Designing a minibinder against the ribonuclease P protein component from Clostridia

Target sequence: MQLLPRRFRLKKKGDFKKTYYQGKSLANSYLVLYSFKRPENKESRLGFSVSKKVGKAVERNKIKRRLREAAKLHLHELKVPFDIIFIARPKIKGISFSDVEKNMVALLQRAHLLKKDE

Starting binder sequence: EKKFEDYPESVQKMALGPAKILYDRFGKNAEKWEEVLDFLIETADTEEEKEAYELALQILRNQ

Here is the predicted structure of the unmutated complex.
Amino acid sequence: MQLLPRRFRLKKKGDFKKTYYQGKSLANSYLVLYSFKRPENKESRLGFSVSKKVGKAVERNKIKRRLREAAKLHLHELKVPFDIIFIARPKIKGISFSDVEKNMVALLQRAHLLKKDE
Amino acid sequence: EKKFEDYPESVQKMALGPAKILYDRFGKNAEKWEEVLDFLIETADTEEEKEAYELALQILRNQ
Repeated sequence: MQLLPRRFRLKKKGDFKKTYYQGKSLANSYLVLYSFKRPENKESRLGFSVSKKVGKAVERNKIKRRLREAAKLHLHELKVPFDIIFIARPKIKGISFSDVEKNMVALLQRAHLLKKDE
Repeated sequence: EKKFEDYPESVQKMALGPAKILYDRFGKNAEKWEEVLDFLIETADTEEEKEAYELALQILRNQ
């Protein structure tokens, strides 16, 4: 199964809140990125949310799954240790998986969260 | 729509912190408040917490 391993999942609500409240944020037309440094962690962790404006639960779950799959492709390229949240915006509806991935990588680059692009 | 004063006092107090934090951070950018608060409402552990985040969103919308 190609699921995101548990050690890379942002799980605790308090950690989400801290990232939203105190983290850096960047956006493009398709995605919002929040990031917060976690010096105590060994790994970066990923969280995903989809705007209610995208559609109903089935559509939002499909998009959330695509975000997880795209992020997994770049997991080993992430700087450590950060908590990172992606939020899908309505425009993401209808774009290809390749475009989701490209826009995600573009935000990671702008946020200086990729090891190679340091 | 339920008014601020009609919520329990505990809910009123719980809502003010998040509303202030998000306004200080995002100003009048309703899309940003909604992105964060929709998540917090969806994942709330108690009805009291959920109501507090819903009230926070109402407070922000009335700015």

Nothing here is measured in a laboratory: every structure, and the verdict on every mutation, is a computed prediction.

1. The first candidate carries Lys32→Ile, and predicted binding is essentially unchanged. In the binder's second helix, Lys32 only grazes the target's Ser25, Val32 and Tyr34, whereas isoleucine rests against the target's Arg89. The pose also shifts: the binder's Ile21 and Leu22 reach the target's Tyr20, for example, while its Leu40 leaves the target's Lys17. Gains and losses seem to cancel, and the starting design remains the current lead.

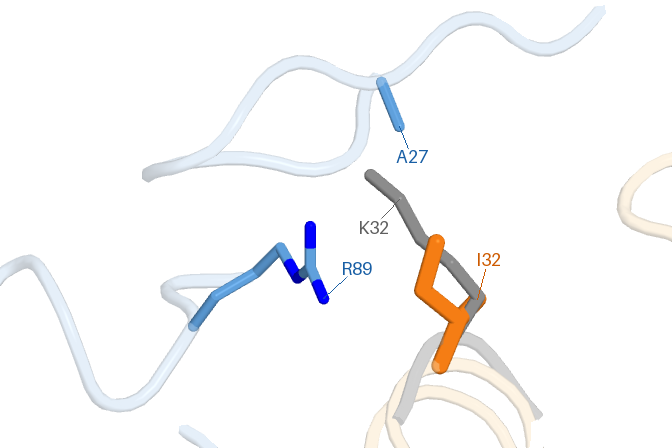
Lys32→Ile beside the target's Ala27 and Arg89, with the old binder laid onto the new pose, the old side chain in gray, the new one in orange and target residues in blue. The close-ups each come from a single predicted structure, whose polar contacts are dashed; only those that persist from model to model count as bonds in the text.

2. With Lys32→Phe/Leu40→Lys, predicted binding is much weaker. The complex cannot be placed reliably, so only the old contacts offer clues. Leu40, in the second helix, lies against the target's Lys17, and a lysine there would replace nonpolar packing with a meeting of like charges. That is a plausible cause, but the bulky ring at position 32 may also contribute.

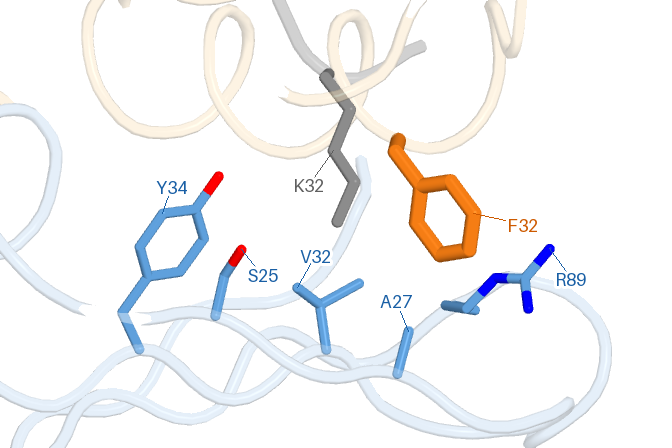
Lys32→Phe with the target's Ser25, Val32, Tyr34 and Arg89.

3. Ile21→Phe is expected to give a weaker binder. Ile21, in the binder's first helix, sits against the ring of the target's Tyr21. Phenylalanine is also hydrophobic, but it is larger and flat, and may not fit the same space. No dependable pose emerges to check this idea.

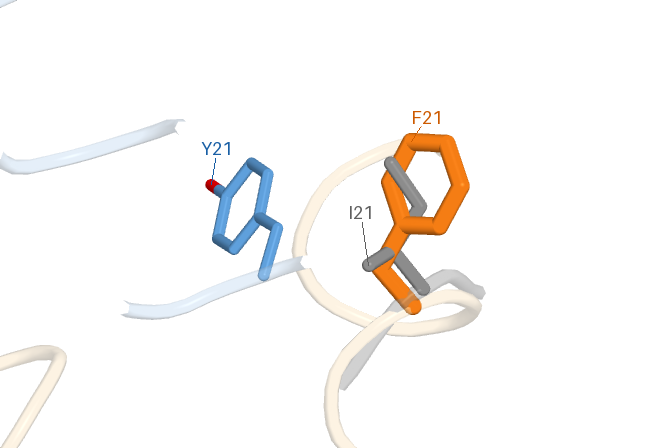
Ile21→Phe next to the target's Tyr21.

4. Thr43→Pro is predicted to be severely damaging. The backbone of Thr43, at the end of the binder's second helix, makes a hydrogen bond to the target's Lys13. Proline has no amide hydrogen and restricts backbone geometry, so it could distort the turn that presents this contact. The mutant's own contacts are unknown because its placement is uncertain.

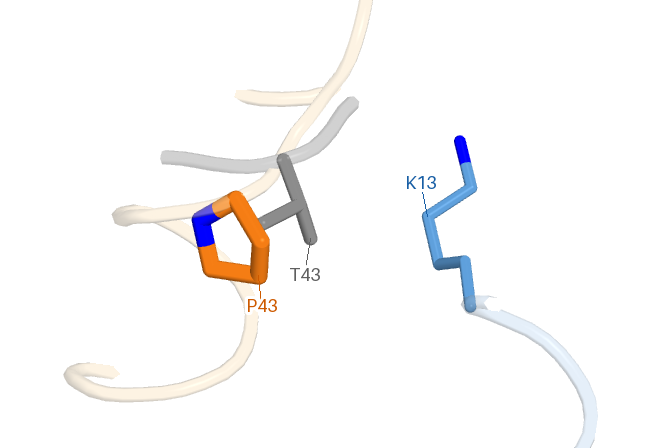
Thr43→Pro near the target's Lys13.

5. For Lys32→Asp, predicted binding is reduced, and the binder finds no convincing position on the target. An acid might seem a natural partner for the target's nearby Arg89, but the binder's Glu31 already pairs with that residue. Aspartate is also short and a poor helix former, and it would add negative charge to an acidic helix, any of which could matter.

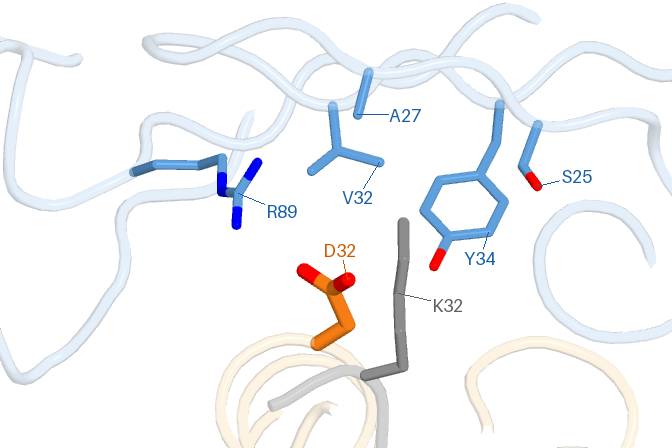
Lys32→Asp with the target's Ser25, Tyr34 and Arg89.

6. The candidate with Arg25→His/Phe39→Met is expected to be a far weaker binder. Arg25, in the first helix, hydrogen bonds to the target backbone at Tyr20, Tyr21 and Gly23 and leans on Tyr21. Phe39, in the second helix, lies against the target's Phe16 and Tyr20. Histidine lacks arginine's reach and methionine lacks a ring, so both sets of contacts may suffer. The resulting pose is unreliable, and the two effects cannot be separated.

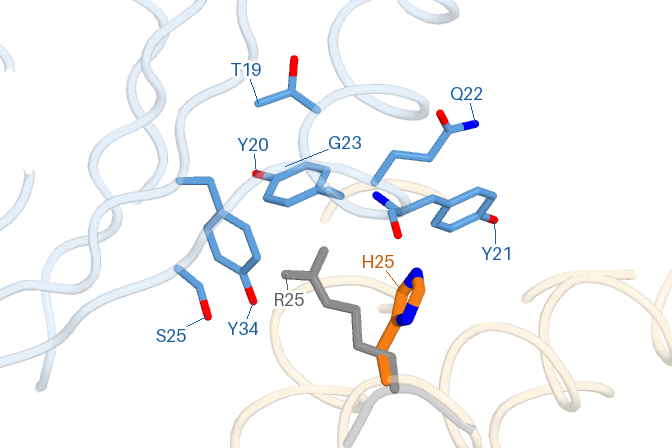
Arg25→His, with the variant laid onto the earlier design's pose, near the target's Tyr20, Tyr21 and Gly23.

7. With Lys32→Arg, predicted binding is stronger. Where lysine hardly reaches the target's strands, arginine forms hydrogen bonds to Ser25 and Tyr34. Its broad guanidinium group offers several donors, which apparently outweighs the cost of sitting near the target's positively charged Arg89. Compared with isoleucine and aspartate, a long hydrogen bond donor seems better suited to this position. This candidate becomes the current lead.

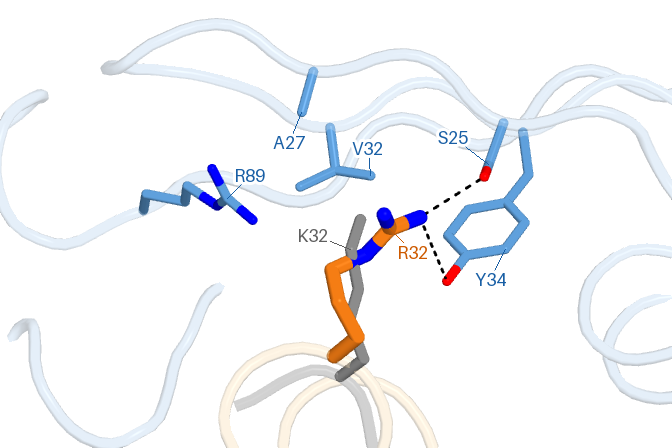
Lys32→Arg among the target's Ser25, Tyr34 and Arg89.

8. Arg32→Asp/Glu49→Asp sharply reduces predicted binding and leaves no trustworthy pose. The first mutation removes the arginine that bonds to the target's Ser25 and Tyr34. The second, in the binder's third helix, keeps the charge but shortens the side chain that forms a salt bridge with the target's Lys13. Aspartate at position 32 is already unfavorable alone in candidate 5, so this result says little about position 49.

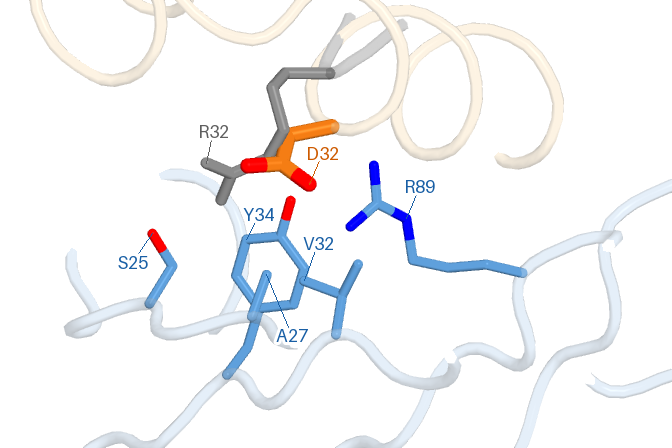
Arg32→Asp with the target's Ser25, Tyr34 and Arg89.

9. Predicted binding is weaker with Arg25→Leu. Leucine still touches the target's Tyr21, but it cannot make arginine's hydrogen bonds to the backbone of Tyr20, Tyr21 and Gly23. That stretch is where a target helix ends and turns into a loop. Such places expose carbonyl oxygens that welcome a positively charged donor, which probably explains why packing alone falls short.

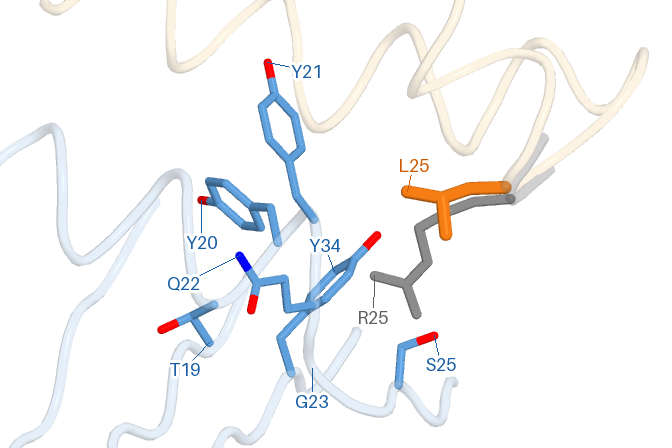
Arg25→Leu beside the target's Tyr20, Tyr21 and Gly23.

10. Arg25→Met is predicted to be highly damaging. Methionine is long and flexible and keeps the contact with the target's Tyr21, but it too gives up the backbone hydrogen bonds. The binder's Arg32 also loses its bond to the target's Tyr34, which may be why the drop is larger than with leucine. Both substitutions suggest that the polar tip of residue 25 matters.

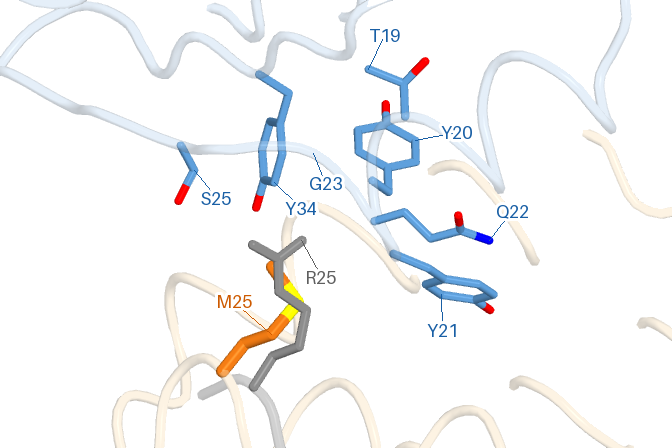
Arg25→Met beside the target's Tyr20, Tyr21 and Gly23.

11. Leu40→Phe is expected to give a stronger binder. In the current lead, Leu40 touches the target's Lys17 and Tyr21, and phenylalanine keeps both while adding Tyr20. A broad ring plausibly fits well among two tyrosines and the hydrocarbon stem of a lysine. Contacts rearrange further along the binder helix as well. Arg32 gives up its hydrogen bonds to the target's Ser25 and Tyr34, while Glu35 exchanges a salt bridge with Arg89 for a hydrogen bond to Tyr34, and both binder residues now touch the target's Val32. This candidate, carrying Arg32 and Phe40, is now the current lead.

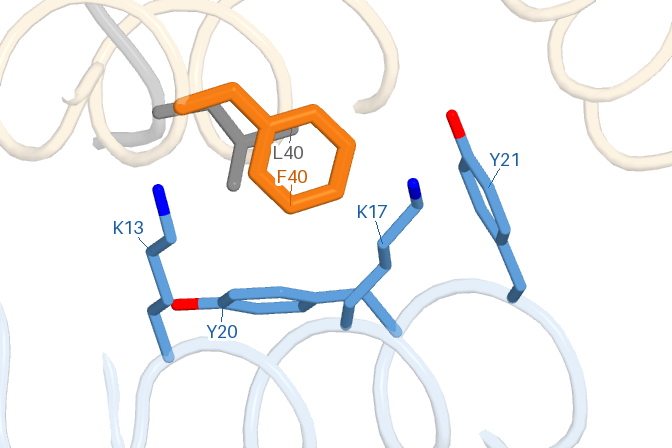
Leu40→Phe with the target's Lys17, Tyr20 and Tyr21.

12. With Arg25→Glu/Glu49→Pro, predicted binding falls steeply, and the arrangement of the complex is uncertain. Glutamate would present a negative charge to the target backbone oxygens that accept hydrogen bonds from Arg25. Proline removes the acid that pairs with the target's Lys13 and may disturb the binder's third helix. Either mutation could account for the loss.

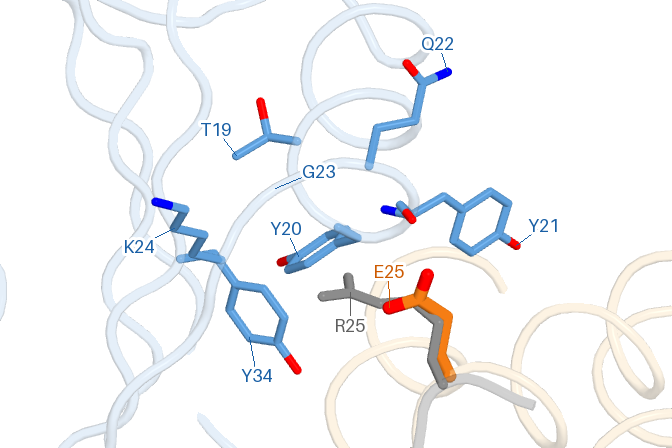
Arg25→Glu near the target's Tyr20, Tyr21 and Gly23.

13. For Arg25→Lys/Phe39→His, predicted binding is improved. Lysine keeps the positive charge, the contact with the target's Tyr21 and the hydrogen bond to the Gly23 backbone, though the other backbone bonds go. Histidine preserves the packing against the target's Phe16 and Tyr20, reaches Ser49 and adds a hydrogen bond to Tyr20. The binder's Thr43 meanwhile stops packing against the target's Lys13. A ring that can also hydrogen bond looks well matched to this partly polar patch, but the gain belongs to the pair, since neither mutation is tried alone. Both are carried forward in the current lead.

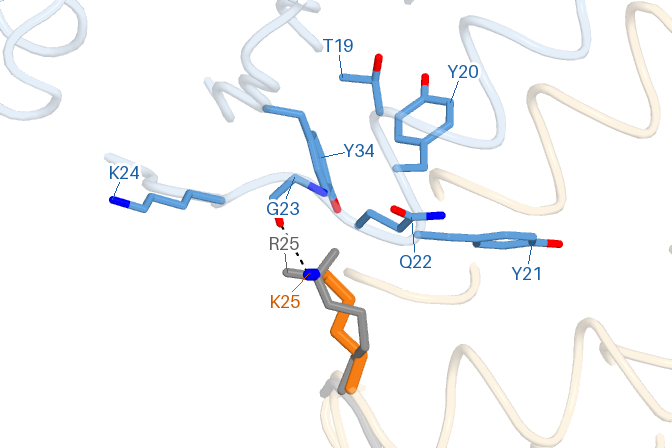
Arg25→Lys beside the target's Tyr20, Tyr21 and Gly23.

14. The reversion Phe40→Leu makes predicted binding much weaker. Leucine touches the same target residues, Lys17, Tyr20 and Tyr21, so the identity of its neighbors does not explain the loss, though it may cover them less fully. Elsewhere, the binder's Lys25 leaves the target's Tyr21, its Arg32 leaves Val32, and its Glu35 loses the hydrogen bond to Tyr34. Arg32 regains its bond to the target's Ser25 and Glu35 its salt bridge with Arg89, evidently without compensating. Together with candidate 11, this suggests that Phe40 helps seat the whole binder.

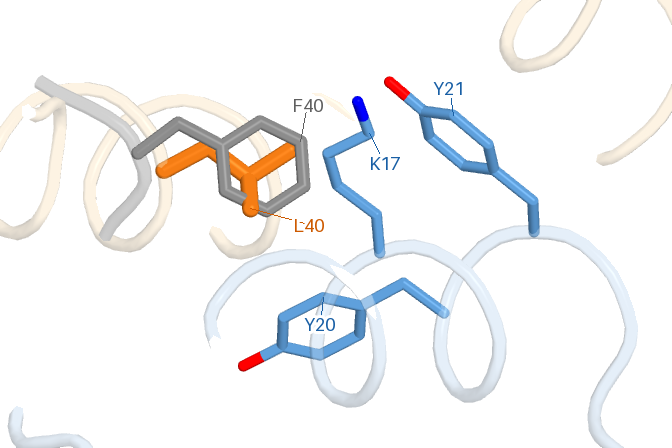
Phe40→Leu with the target's Lys17, Tyr20 and Tyr21.

15. Glu35→Lys is expected to produce a much weaker binder. From the second helix, Glu35 hydrogen bonds to the target's Tyr34 and rests on Ile87. Lysine keeps the Ile87 contact but loses the hydrogen bond and lies against the target's Arg89. The missing acceptor and the extra positive charge on an already basic surface are both likely costs.

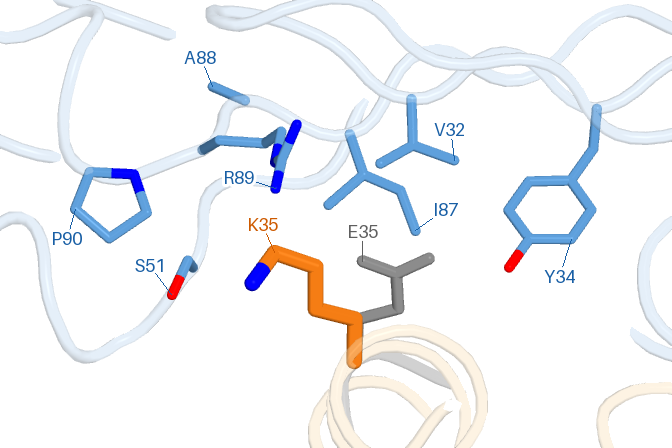
Glu35→Lys among the target's Tyr34, Ile87 and Arg89.

16. Ile21→Tyr/Tyr53→Gln is predicted to be very damaging. The new tyrosine still meets the target's Tyr21. In the binder's third helix, Tyr53 now only brushes the target's Lys17, and glutamine makes similarly faint contact with Tyr21. The larger changes are indirect: the binder's Lys25 and Phe40 both lose the target's Tyr21, Phe40 gains Phe16, and Glu35 loses its bond to Tyr34. A ring at binder position 21 may crowd this region, consistent with candidate 3, although a role for the glutamine cannot be excluded.

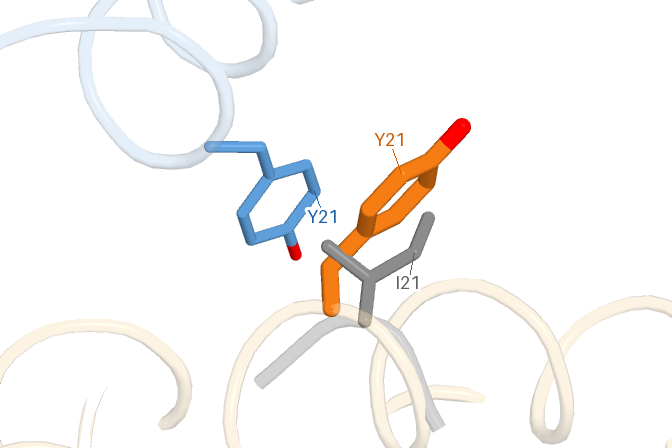
Ile21→Tyr next to the target's Tyr21.

17. Tyr53→Trp is predicted to be tolerated, with about the same binding as the current lead. The larger ring turns a glancing contact with the target's Lys17 into real packing, yet brings no clear benefit. This position appears to be peripheral, and the current lead keeps its tyrosine.

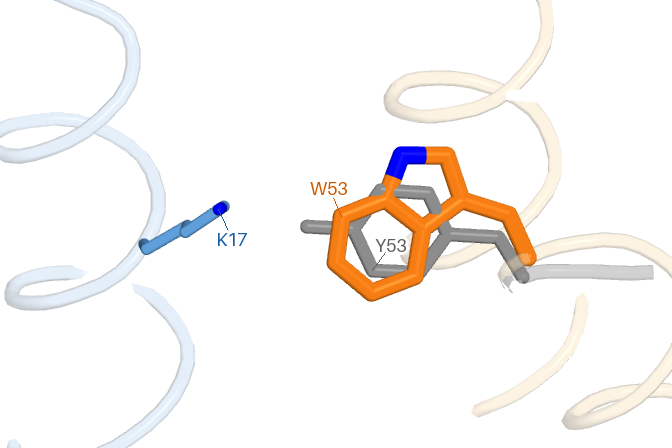
Tyr53→Trp next to the target's Lys17.

18. With His39→Phe/Phe40→Leu, predicted binding is greatly reduced. Phe39 still lies against the target's Phe16 and Tyr20 but lacks the hydrogen bond to Tyr20 and the contact with Ser49. Leu40 touches the target's Lys17 and Tyr21 but not Tyr20. The binder's Lys25, Arg32 and Glu35 rearrange just as in candidate 14. Since Phe40→Leu alone causes a large predicted drop, this pair does not reveal how much His39 contributes.

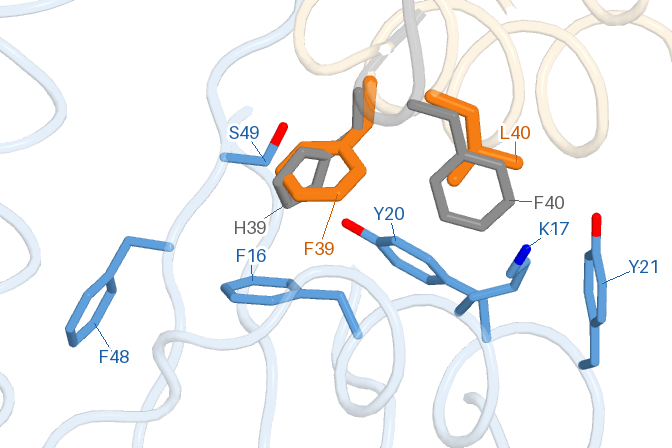
His39→Phe/Phe40→Leu with the target's Phe16, Lys17, Tyr20, Tyr21 and Ser49.

The best design overall is candidate 13, which differs from the start by Arg25→Lys/Lys32→Arg/Phe39→His/Leu40→Phe. Its predicted binding is far stronger than that of the starting design, and its interface is modelled with confidence.

Final binder sequence: EKKFEDYPESVQKMALGPAKILYDKFGKNAERWEEVLDHFIETADTEEEKEAYELALQILRNQ

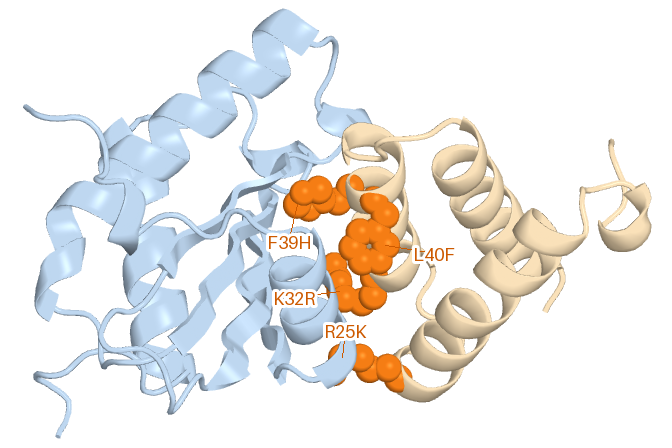
The whole final complex, with the target in pale blue, the binder in pale orange and the side chains that differ from the start as orange spheres.

The predictions favor a binder that covers the target's helical patch of Phe16, Lys17, Tyr20 and Tyr21. The best supported choice is phenylalanine at binder position 40, which outperforms leucine in both directions of exchange. Beside it, position 39 holds a ring, and histidine does well there when paired with Lys25. The binder's Ile21, Leu22 and Val36 complete the nonpolar contact with the two tyrosines.

Around that patch, the predictions favor specific polar groups. Binder position 25 wants a long, positive donor, lysine or arginine, for the target backbone near Gly23. Arginine is the best residue tried at position 32, although in the final design it packs against the target's Val32 without its earlier hydrogen bonds. Glutamate at position 35 supplies an acceptor for the target's Tyr34. Other binder acids meet the basic rim, with Glu31 pairing with Arg89, Glu34 with Lys53, and Asp45 and Glu49 with Lys13, though none of these pairs is tested alone.

The predictions argue against a larger aromatic residue at binder position 21, a nonpolar one at 25, aspartate at 32, lysine at 35 and proline at 43. Extra bulk at position 53 is tolerated but offers no predicted gain.